# Editing an antibody Fv against a Bacillus acyl carrier protein

The target was an acyl carrier protein from the Bacillus cereus group, and the binder an antibody Fv.

Target sequence: MKHMDVKVIVYSLLKETFSIDPNYVFEEDRLKDLGIDSLEIIELIIELEKIIGRPIDDKELVFLNTVGDIIKFIATECVKS

Starting Fv: VH: DVQLQESGPSLVKPSQTLSLTCSVTGDSLLVYSWSWIRKFPGNRLEYMGYVDHDGDTYYNPSLKSRISITRDTSKNQYYLDLNSVTTEDTATYYCANGGGRYWGQGTLVTVSA VL: DIVLTQSPATLSVTPGNSVSLSCRASQSISSYLHWYQQKSHESPRLLIKYASNLISGIPSRFRGRGRGTRFRLSINSVETEDFGMYFCQQSKQDPPTFGGGTKLEIK

Computed backbone of the complex, before any changes:
């Protein structure tokens, strides 16, 4: 998938599931600074796993620190399928 | 790299409609709300309205029924129409995403007979 | 509409000194307060979102604080590139509104 198509999906997820105002979410923002707690970050990861169709392992999670990291990761994984 | 660019006339006569275009590159109209903001002489800023990612609009009541904001997602552009302008509408007009991260350069529109 | 009152209207400072700019809301806006800088002939530049969250690329000498109705923007050791207009803006309630601005100028 293109980066922009993934961005639309991710931002819609943040709004609909986590009640985050997408207008103030920027790609450089860290996940822990989105105003959601540790349990909600885990729920976010679970939703991303649904999008890519597989679990995200601990080695991959180390590289998912910003919103932009998530978009890039999903765009890369969706191209593989 | 996100860029916004306003285009349209720099001079409009009273009673006419002011029409501006914002061209967005590097981001999608489906991600953010997209706003029109104007700065009057004397540095007063006014939030005119926005179109959100679903295409729904919000208009500042101060503009009553004079304002219309529309978009074309296939061109990644959105538009301002301000009807029945007066000299009091003379301002620099900006397009911006709703969170204010990205702004156009601004375009001065003068309303004069 | 929520009115944002910025003070002072003009603040004269010698580079190297620190300053604090005030923004007061007519009713509680929680932390939905954002700070912008606008230099001559430039578009506004977002500095801080949600009262205290520094935007990436903005120097760490900028700091926002506040909640409810009282907010401040601090600049430690003002540099020559910091001179210009500063605006607060609320996003708690439509229409979003801006403060009248503070002009930061060289003393």
């Amino acid at each position: 998938m293109k980066h922009m198509d993934v961005k639309v999906i991710v931002y819609s997820l943040l709004k609909e599931t986590f009640s985050i105002d997408p207008n103030y979410v920027f790609e450089e923002d860290r996940l822990k600074d989105l105003g959601i707690d540790s349990l909600e970050i885990i729920e976010l990861i679970i939703e991303l796993e649904k999008i890519i169709g597989r679990p995200i392992d601990d080695k991959e999670l180390v590289f998912l620190n910003t919103v932009g990291d998530i978009i890039k990761f999903i765009a890369t994984e969706c191209v593989k399928s | 790299d996100v860029q916004l660019q306003e285009s349209g006339p720099s001079l409009v006569k009273p009673s006419q409609t002011l029409s501006l275009t914002c061209s967005v590159t590097g981001d999608s109209l489906l991600v953010y709300s997209w706003s029109w903001i104007r700065k009057f002489p004397g540095n007063r800023l006014e939030y005119m309205g926005y179109v959100d990612h679903d295409g729904d609009t919000y208009y500042n009541p101060s503009l009553k029924s004079r304002i219309s904001i529309t978009r074309d997602t296939s061109k990644n552009q959105y538009y301002l129409d301000l009807n029945s302008v007066t000299t009091e509408d003379t301002a620099t007009y900006y397009c911006a995403n709703g969170g204010g991260r990205y702004w156009g350069q601004g375009t001065l529109v003068t309303v004069s007979a | 509409d929520i009115v944002l009152t910025q003070s002072p209207a003009t603040l004269s400072v010698t580079p190297g000194n620190s300053v604090s700019l005030s923004c007061r809301a007519s009713q509680s806006i929680s932390s939905y307060l954002h700070w912008y800088q606008q230099k001559s002939h430039e578009s506004p530049r977002l500095l801080i979102k949600y009262a205290s969250n520094l935007i990436s690329g903005i120097p760490s000498r900028f700091r926002g604080r506040g909640r409810g109705t009282r907010f401040r923007l601090s600049i430690n050791s003002v540099e020559t590139e910091d001179f210009g207009m500063y605006f607060c803006q609320q996003s708690k309630q439509d229409p979003p509104t801006f403060g009248g601005g503070t002009k930061l100028e060289i003393k």

The site comprised a helical face bearing Met4, Lys7, Val8, Tyr11 and Lys15, and a loop running from Pro22 to Asp29. Binder residues are marked HC (heavy chain) or LC (light chain) and numbered sequentially along each chain; unmarked residues belong to the target.

All structures and binding effects here were predicted by computation, not measured. Each round edited the best design so far, called the parent.

## Round 1: HC S33T

HC Ser33, in CDR-H1, hydrogen-bonded to Asn23 through both backbone and side chain. With S33T, predicted affinity worsened. Threonine kept both bonds and packed against Asn23, but HC Tyr32 lost its hydrogen bond to Tyr11. The extra methyl group may have crowded the loop.

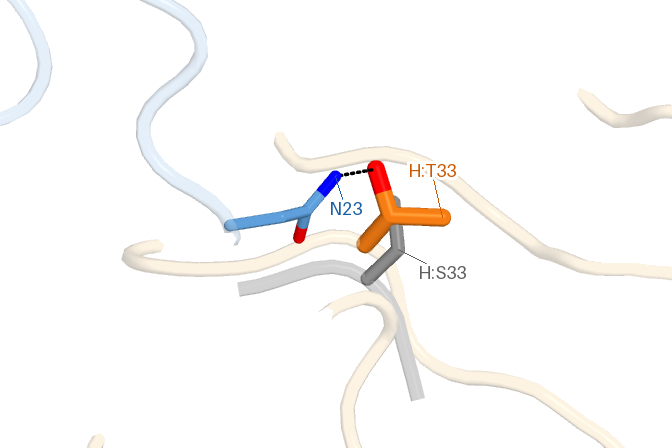
HC S33T beside Asn23, with the old side chain gray, the new one orange and target residues blue. These views use one predicted model apiece and draw its polar contacts as dashes; the description keeps to bonds found in a majority of the models.

## Round 2: HC S33L

S33L put a hydrophobic side chain at the same Asn23 contact and was predicted to be detrimental. Leucine packed against Asn23 but kept only the backbone bond, and HC Tyr32 traded its hydrogen bonds to Tyr11 and Val25 for one to Lys7. Both rounds suggested little room beyond serine.

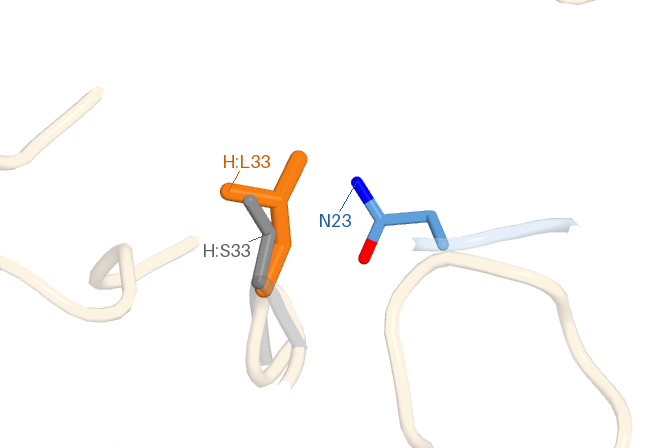
HC S33L beside Asn23.

## Round 3: HC H53Q

HC His53, in CDR-H2, packed against Lys15 and hydrogen-bonded to it. Following H53Q, computed affinity increased, and this design became the parent. Glutamine only brushed Lys15, Pro22 and Asn23, so the contacts did not explain the gain.

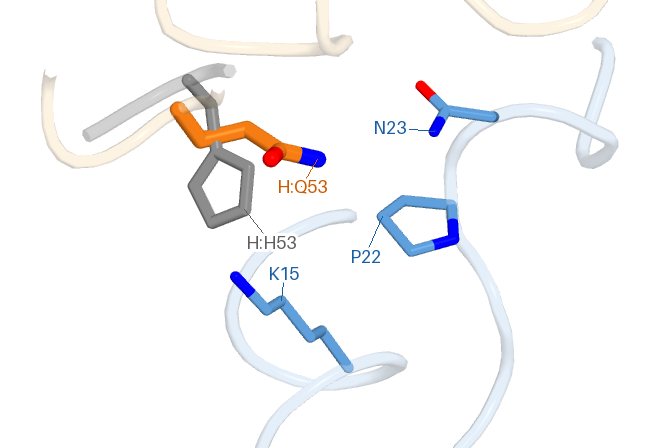
HC H53Q with Lys15, Pro22 and Asn23.

## Round 4: LC P96H

LC Pro96, in CDR-L3, had no lasting contact with the target. P96H seemed inconsequential for predicted binding and was not kept. Histidine made no lasting contact either, probably because the position lay too far away.

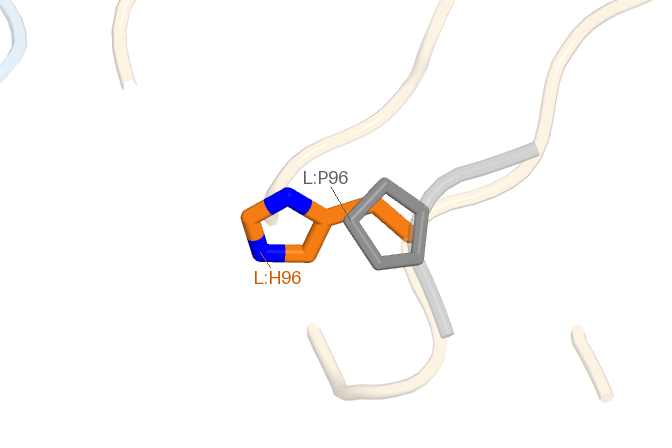
LC P96H, with no target residue near enough to draw.

## Round 5: HC R101W

HC Arg101, in CDR-H3, lay against Phe26 and formed a salt bridge with Glu28. With R101W, predicted affinity worsened sharply. Tryptophan still met Phe26 but could not pair with Glu28, and LC Leu46 lost contact with Phe26. The ring apparently replaced neither arginine's charge nor its fit.

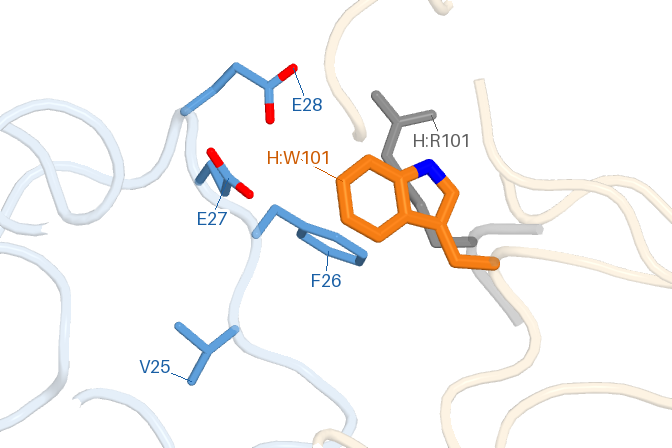
HC R101W with Val25, Phe26, Glu27 and Glu28.

## Round 6: HC D27Y + HC Y32R

In CDR-H1, HC Asp27 formed a salt bridge with Lys7, while HC Tyr32 packed against Tyr11, Pro22 and Asn23 and bonded to the Val25 backbone. Together, the edits were predicted to be highly detrimental. HC Tyr27 only grazed the target. HC Arg32 hydrogen-bonded to Tyr11 and Val25 but packed only on Asn23. Lost ring packing was a plausible cause, though neither edit was tested alone.

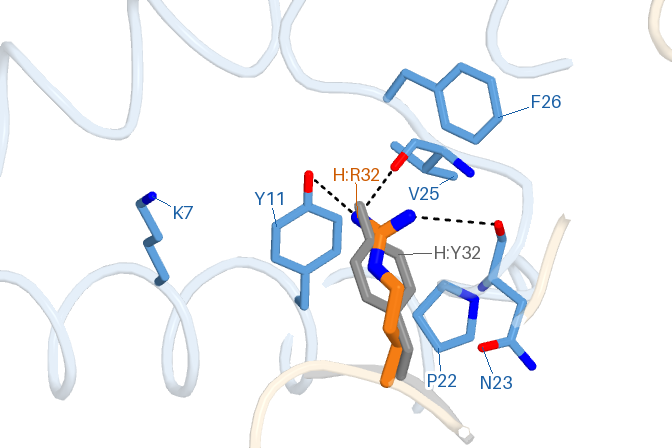
HC Y32R with Lys7, Tyr11, Pro22, Asn23 and Val25.

## Round 7: LC H34Y

LC His34, in CDR-L1, packed against Tyr24 and hydrogen-bonded to it. Following H34Y, computed affinity was maintained, and the parent stayed. Tyrosine kept the packing without the bond, which suggested that the bond was dispensable.

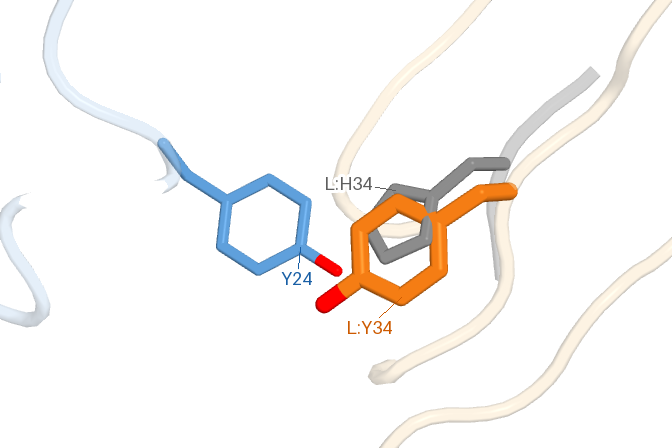
LC H34Y beside Tyr24.

## Round 8: HC D27I

D27I removed the charge that HC Asp27 presented to Lys7. It appeared inconsequential for predicted binding and was not kept. Isoleucine packed against Lys7, whose long aliphatic stem may have offered enough contact to offset the lost salt bridge.

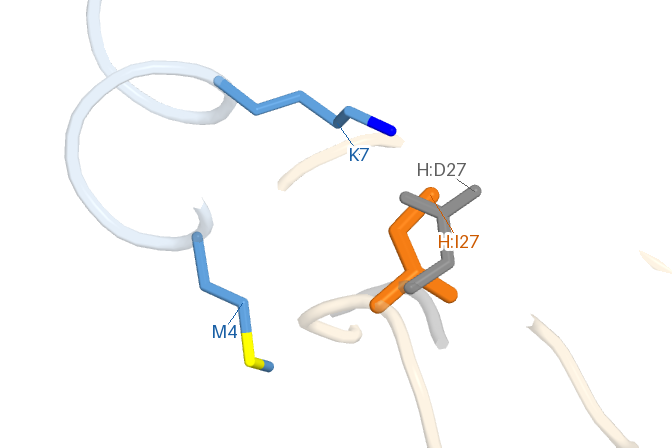
HC D27I with Met4 and Lys7.

## Round 9: HC G99D + LC S56N

HC Gly99, in CDR-H3, lightly touched Asn23, Tyr24 and Phe26, and LC Ser56, in CDR-L2, rested against Glu28. With both edits, predicted affinity worsened greatly. The complex could not be modelled reliably, leaving the contacts and the cause uncertain. Aspartate may have been poorly suited to an already acidic loop.

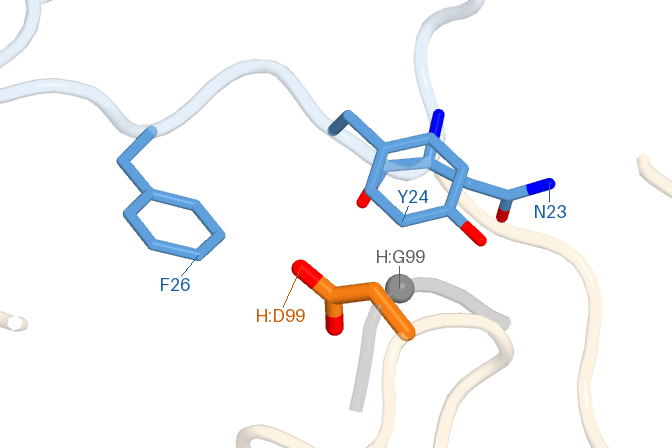
HC G99D with Asn23, Tyr24 and Phe26.

## Round 10: HC Q53T + HC R101K

HC Gln53 brushed Lys15, Pro22 and Asn23, while HC Arg101 engaged Phe26 and Glu28. The paired edits were predicted to be neutral and were not kept. Threonine grazed Lys15, and lysine preserved both the packing and the salt bridge. Both edits could have been harmless, or their effects could have cancelled.

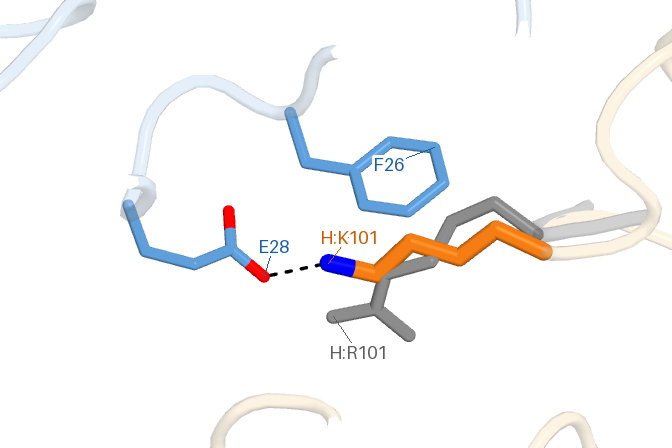
HC R101K with Phe26 and Glu28.

## Round 11: LC Y50M

LC Tyr50, in CDR-L2, packed against Tyr24. Following Y50M, computed affinity increased, making this the new parent. Methionine made no lasting contact, HC Tyr32 switched its hydrogen bond from Val25 to Lys7, and HC Asp54 approached the like-charged Glu16. These changes gave no clear explanation, although a flexible side chain may have eased crowding around Tyr24.

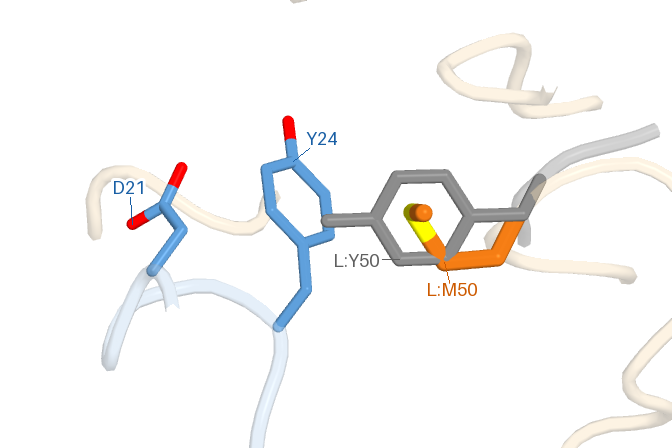
LC Y50M with Asp21 and Tyr24.

## Round 12: LC H34W

H34W enlarged the ring at LC His34, which packed against and hydrogen-bonded to Tyr24. The edit seemed unfavorable to predicted binding. Tryptophan kept only the packing, LC Ser91 gained a hydrogen bond to Tyr24, and LC Leu46 lost contact with Phe26. Tyrosine had been tolerated despite similar losses, so tryptophan's bulk was the likelier problem.

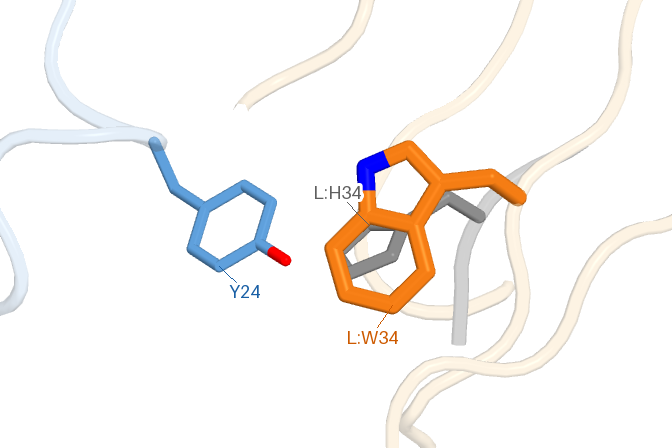
LC H34W beside Tyr24.

## Round 13: HC S28T + HC R101F

HC Ser28, in CDR-H1, packed against Met4, and HC Arg101 met Phe26 and Glu28. With both replaced, predicted affinity worsened. Threonine and phenylalanine retained the packing, but the Glu28 salt bridge disappeared. The resemblance to round 5 pointed toward R101F, without excluding an effect of S28T.

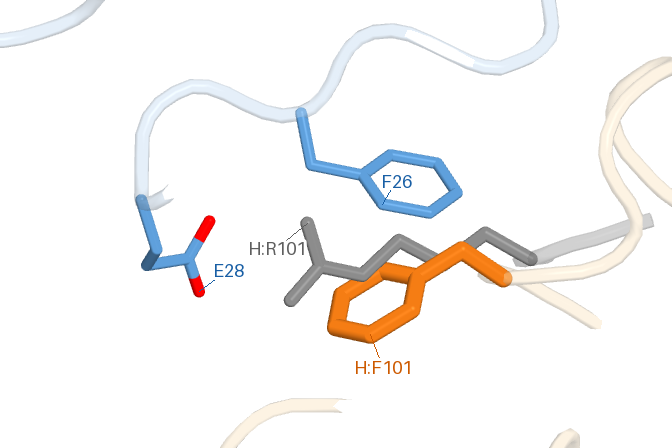
HC R101F with Phe26 and Glu28.

## Round 14: HC G99H + LC N53K

HC Gly99 only skimmed Asn23 and Tyr24, and LC Asn53, in CDR-L2, made no lasting contact. The two edits together were predicted to be beneficial, and both entered the parent. HC His99 packed against Asn23 and Phe26, while LC Lys53 lay against Phe26 and formed a salt bridge with Asp29. Tyr24 left LC His34 and gained contacts with LC Tyr32, LC Met50 and LC Ser91. Fuller coverage of Phe26 and the new charge pair probably helped, though the credit could not be divided.

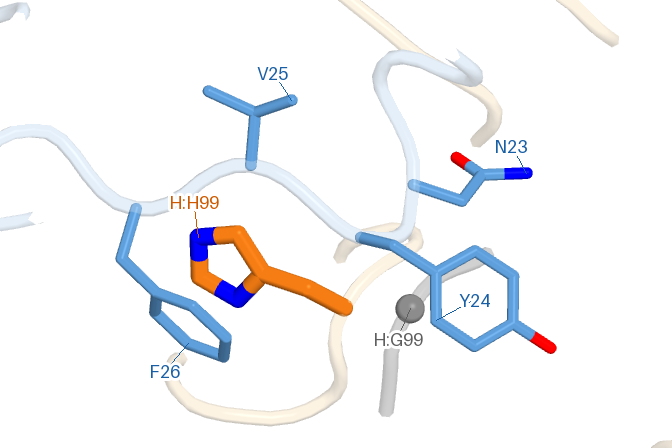
HC G99H with Asn23, Tyr24, Val25 and Phe26.

## Round 15: HC R101K

HC Arg101, still engaging Phe26 and Glu28, was now changed to lysine on its own. Computed affinity decreased steeply. Lysine kept both contacts, so these did not explain the loss. Arginine's broad, flat guanidinium group may have fitted better; in round 10, either Q53T or the different parent could have masked that preference.

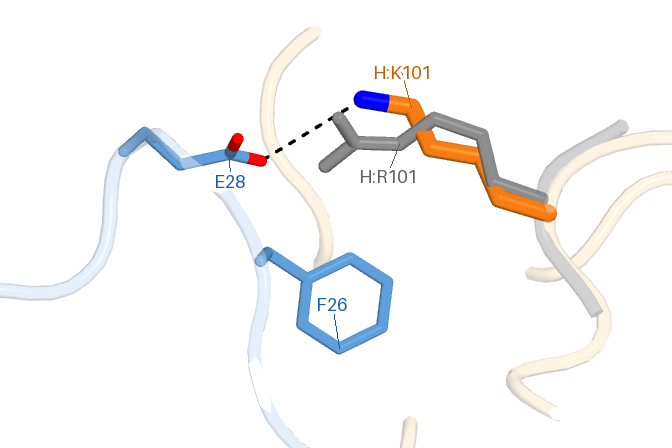
HC R101K near Phe26 and Glu28.

## Round 16: HC D54T + LC I55V

HC Asp54, in CDR-H2, now formed a salt bridge with Lys15, and LC Ile55, in CDR-L2, packed against Phe26. The combination appeared strongly unfavorable to predicted binding. Threonine merely grazed Lys15. Valine still met Phe26, but LC Lys53 lost both Phe26 and Asp29, with LC Lys49 taking over the salt bridge. Either the missing charge or looser packing could have been responsible.

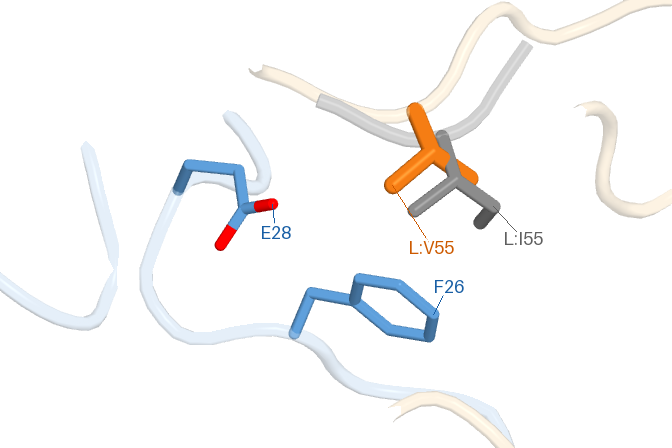
LC I55V with Phe26 and Glu28.

## Round 17: HC G98A

HC Gly98, in CDR-H3, made only glancing contact with Asn23. With G98A, predicted affinity worsened markedly. Alanine touched Asn23 just as lightly, but contacts around Tyr24 rearranged and HC Tyr32 switched its bond from Lys7 back to Val25. The loop may have needed glycine's small size or backbone freedom.

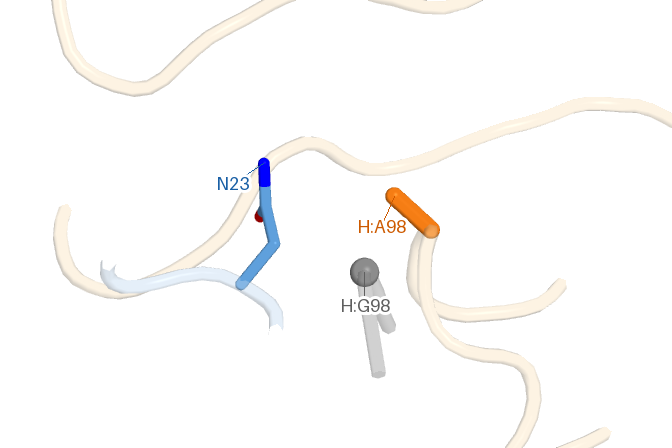
HC G98A beside Asn23.

## Round 18: HC D27E

D27E lengthened HC Asp27, the salt-bridge partner of Lys7, by one methylene group. It was predicted to be highly detrimental. Glutamate kept the bridge and reached Met4, but HC Tyr32 lost its bond to Lys7 and LC Lys53 slipped off Phe26. Since isoleucine had been tolerated in an earlier parent, reach may have mattered more than charge here.

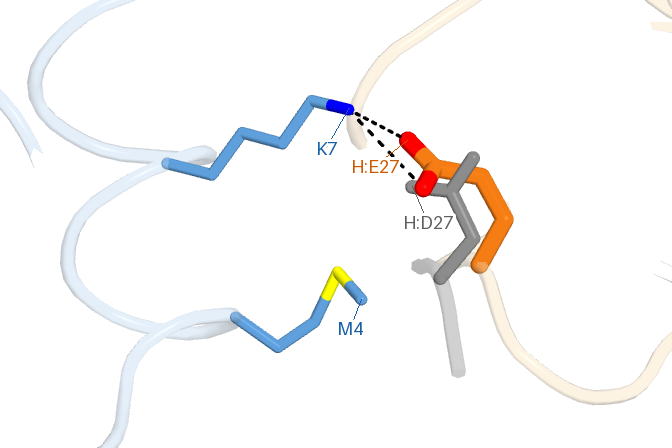
HC D27E with Met4 and Lys7.

## The final design

The best design came from round 14 and carried HC H53Q + HC G99H + LC Y50M + LC N53K. It was predicted to bind far better than the starting Fv, with a confidently modelled interface.

Final Fv: VH: DVQLQESGPSLVKPSQTLSLTCSVTGDSLLVYSWSWIRKFPGNRLEYMGYVDQDGDTYYNPSLKSRISITRDTSKNQYYLDLNSVTTEDTATYYCANGHGRYWGQGTLVTVSA VL: DIVLTQSPATLSVTPGNSVSLSCRASQSISSYLHWYQQKSHESPRLLIKMASKLISGIPSRFRGRGRGTRFRLSINSVETEDFGMYFCQQSKQDPPTFGGGTKLEIK

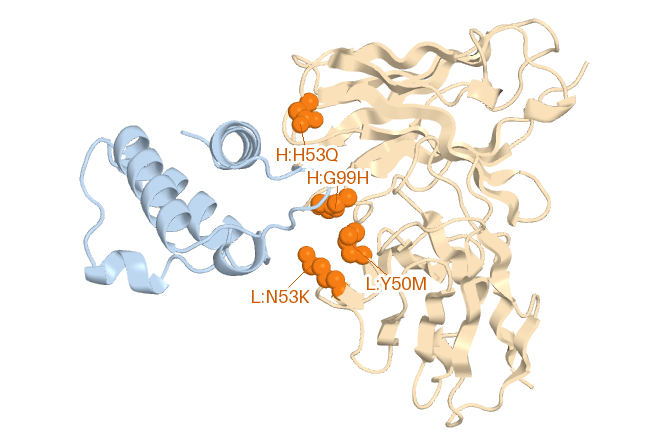
The final complex, with the target pale blue, the binder pale orange and side chains differing from the start as orange spheres.

## What the predictions favored

On the target's loop, the predictions favored surrounding Phe26 with side chains and meeting the nearby acids with positive charge. HC Arg101 paired with Glu28 and LC Lys53 with Asp29, and both packed against Phe26 alongside HC His99, LC Leu46, LC Lys49 and LC Ile55. Asn23 was best served by a small hydrogen-bonding serine at HC 33, with glycine at HC 98. Beside Tyr24, flexible methionine was preferred to tyrosine at LC 50.

On the helix, the favored design placed HC Leu30, HC Val31 and the ring of HC Tyr32 over the nonpolar surface around Val8 and Tyr11. Short acids at HC 27 and HC 54 met Lys7 and Lys15, although the first charge appeared dispensable. Neutral, polar glutamine was preferred to histidine at HC 53.

The predictions argued against added bulk at HC 33 and HC 98, tryptophan at LC 34, glutamate at HC 27 and aromatic rings at HC 101. Even lysine was an unreliable substitute for that arginine: keeping a salt bridge did not guarantee keeping the predicted affinity.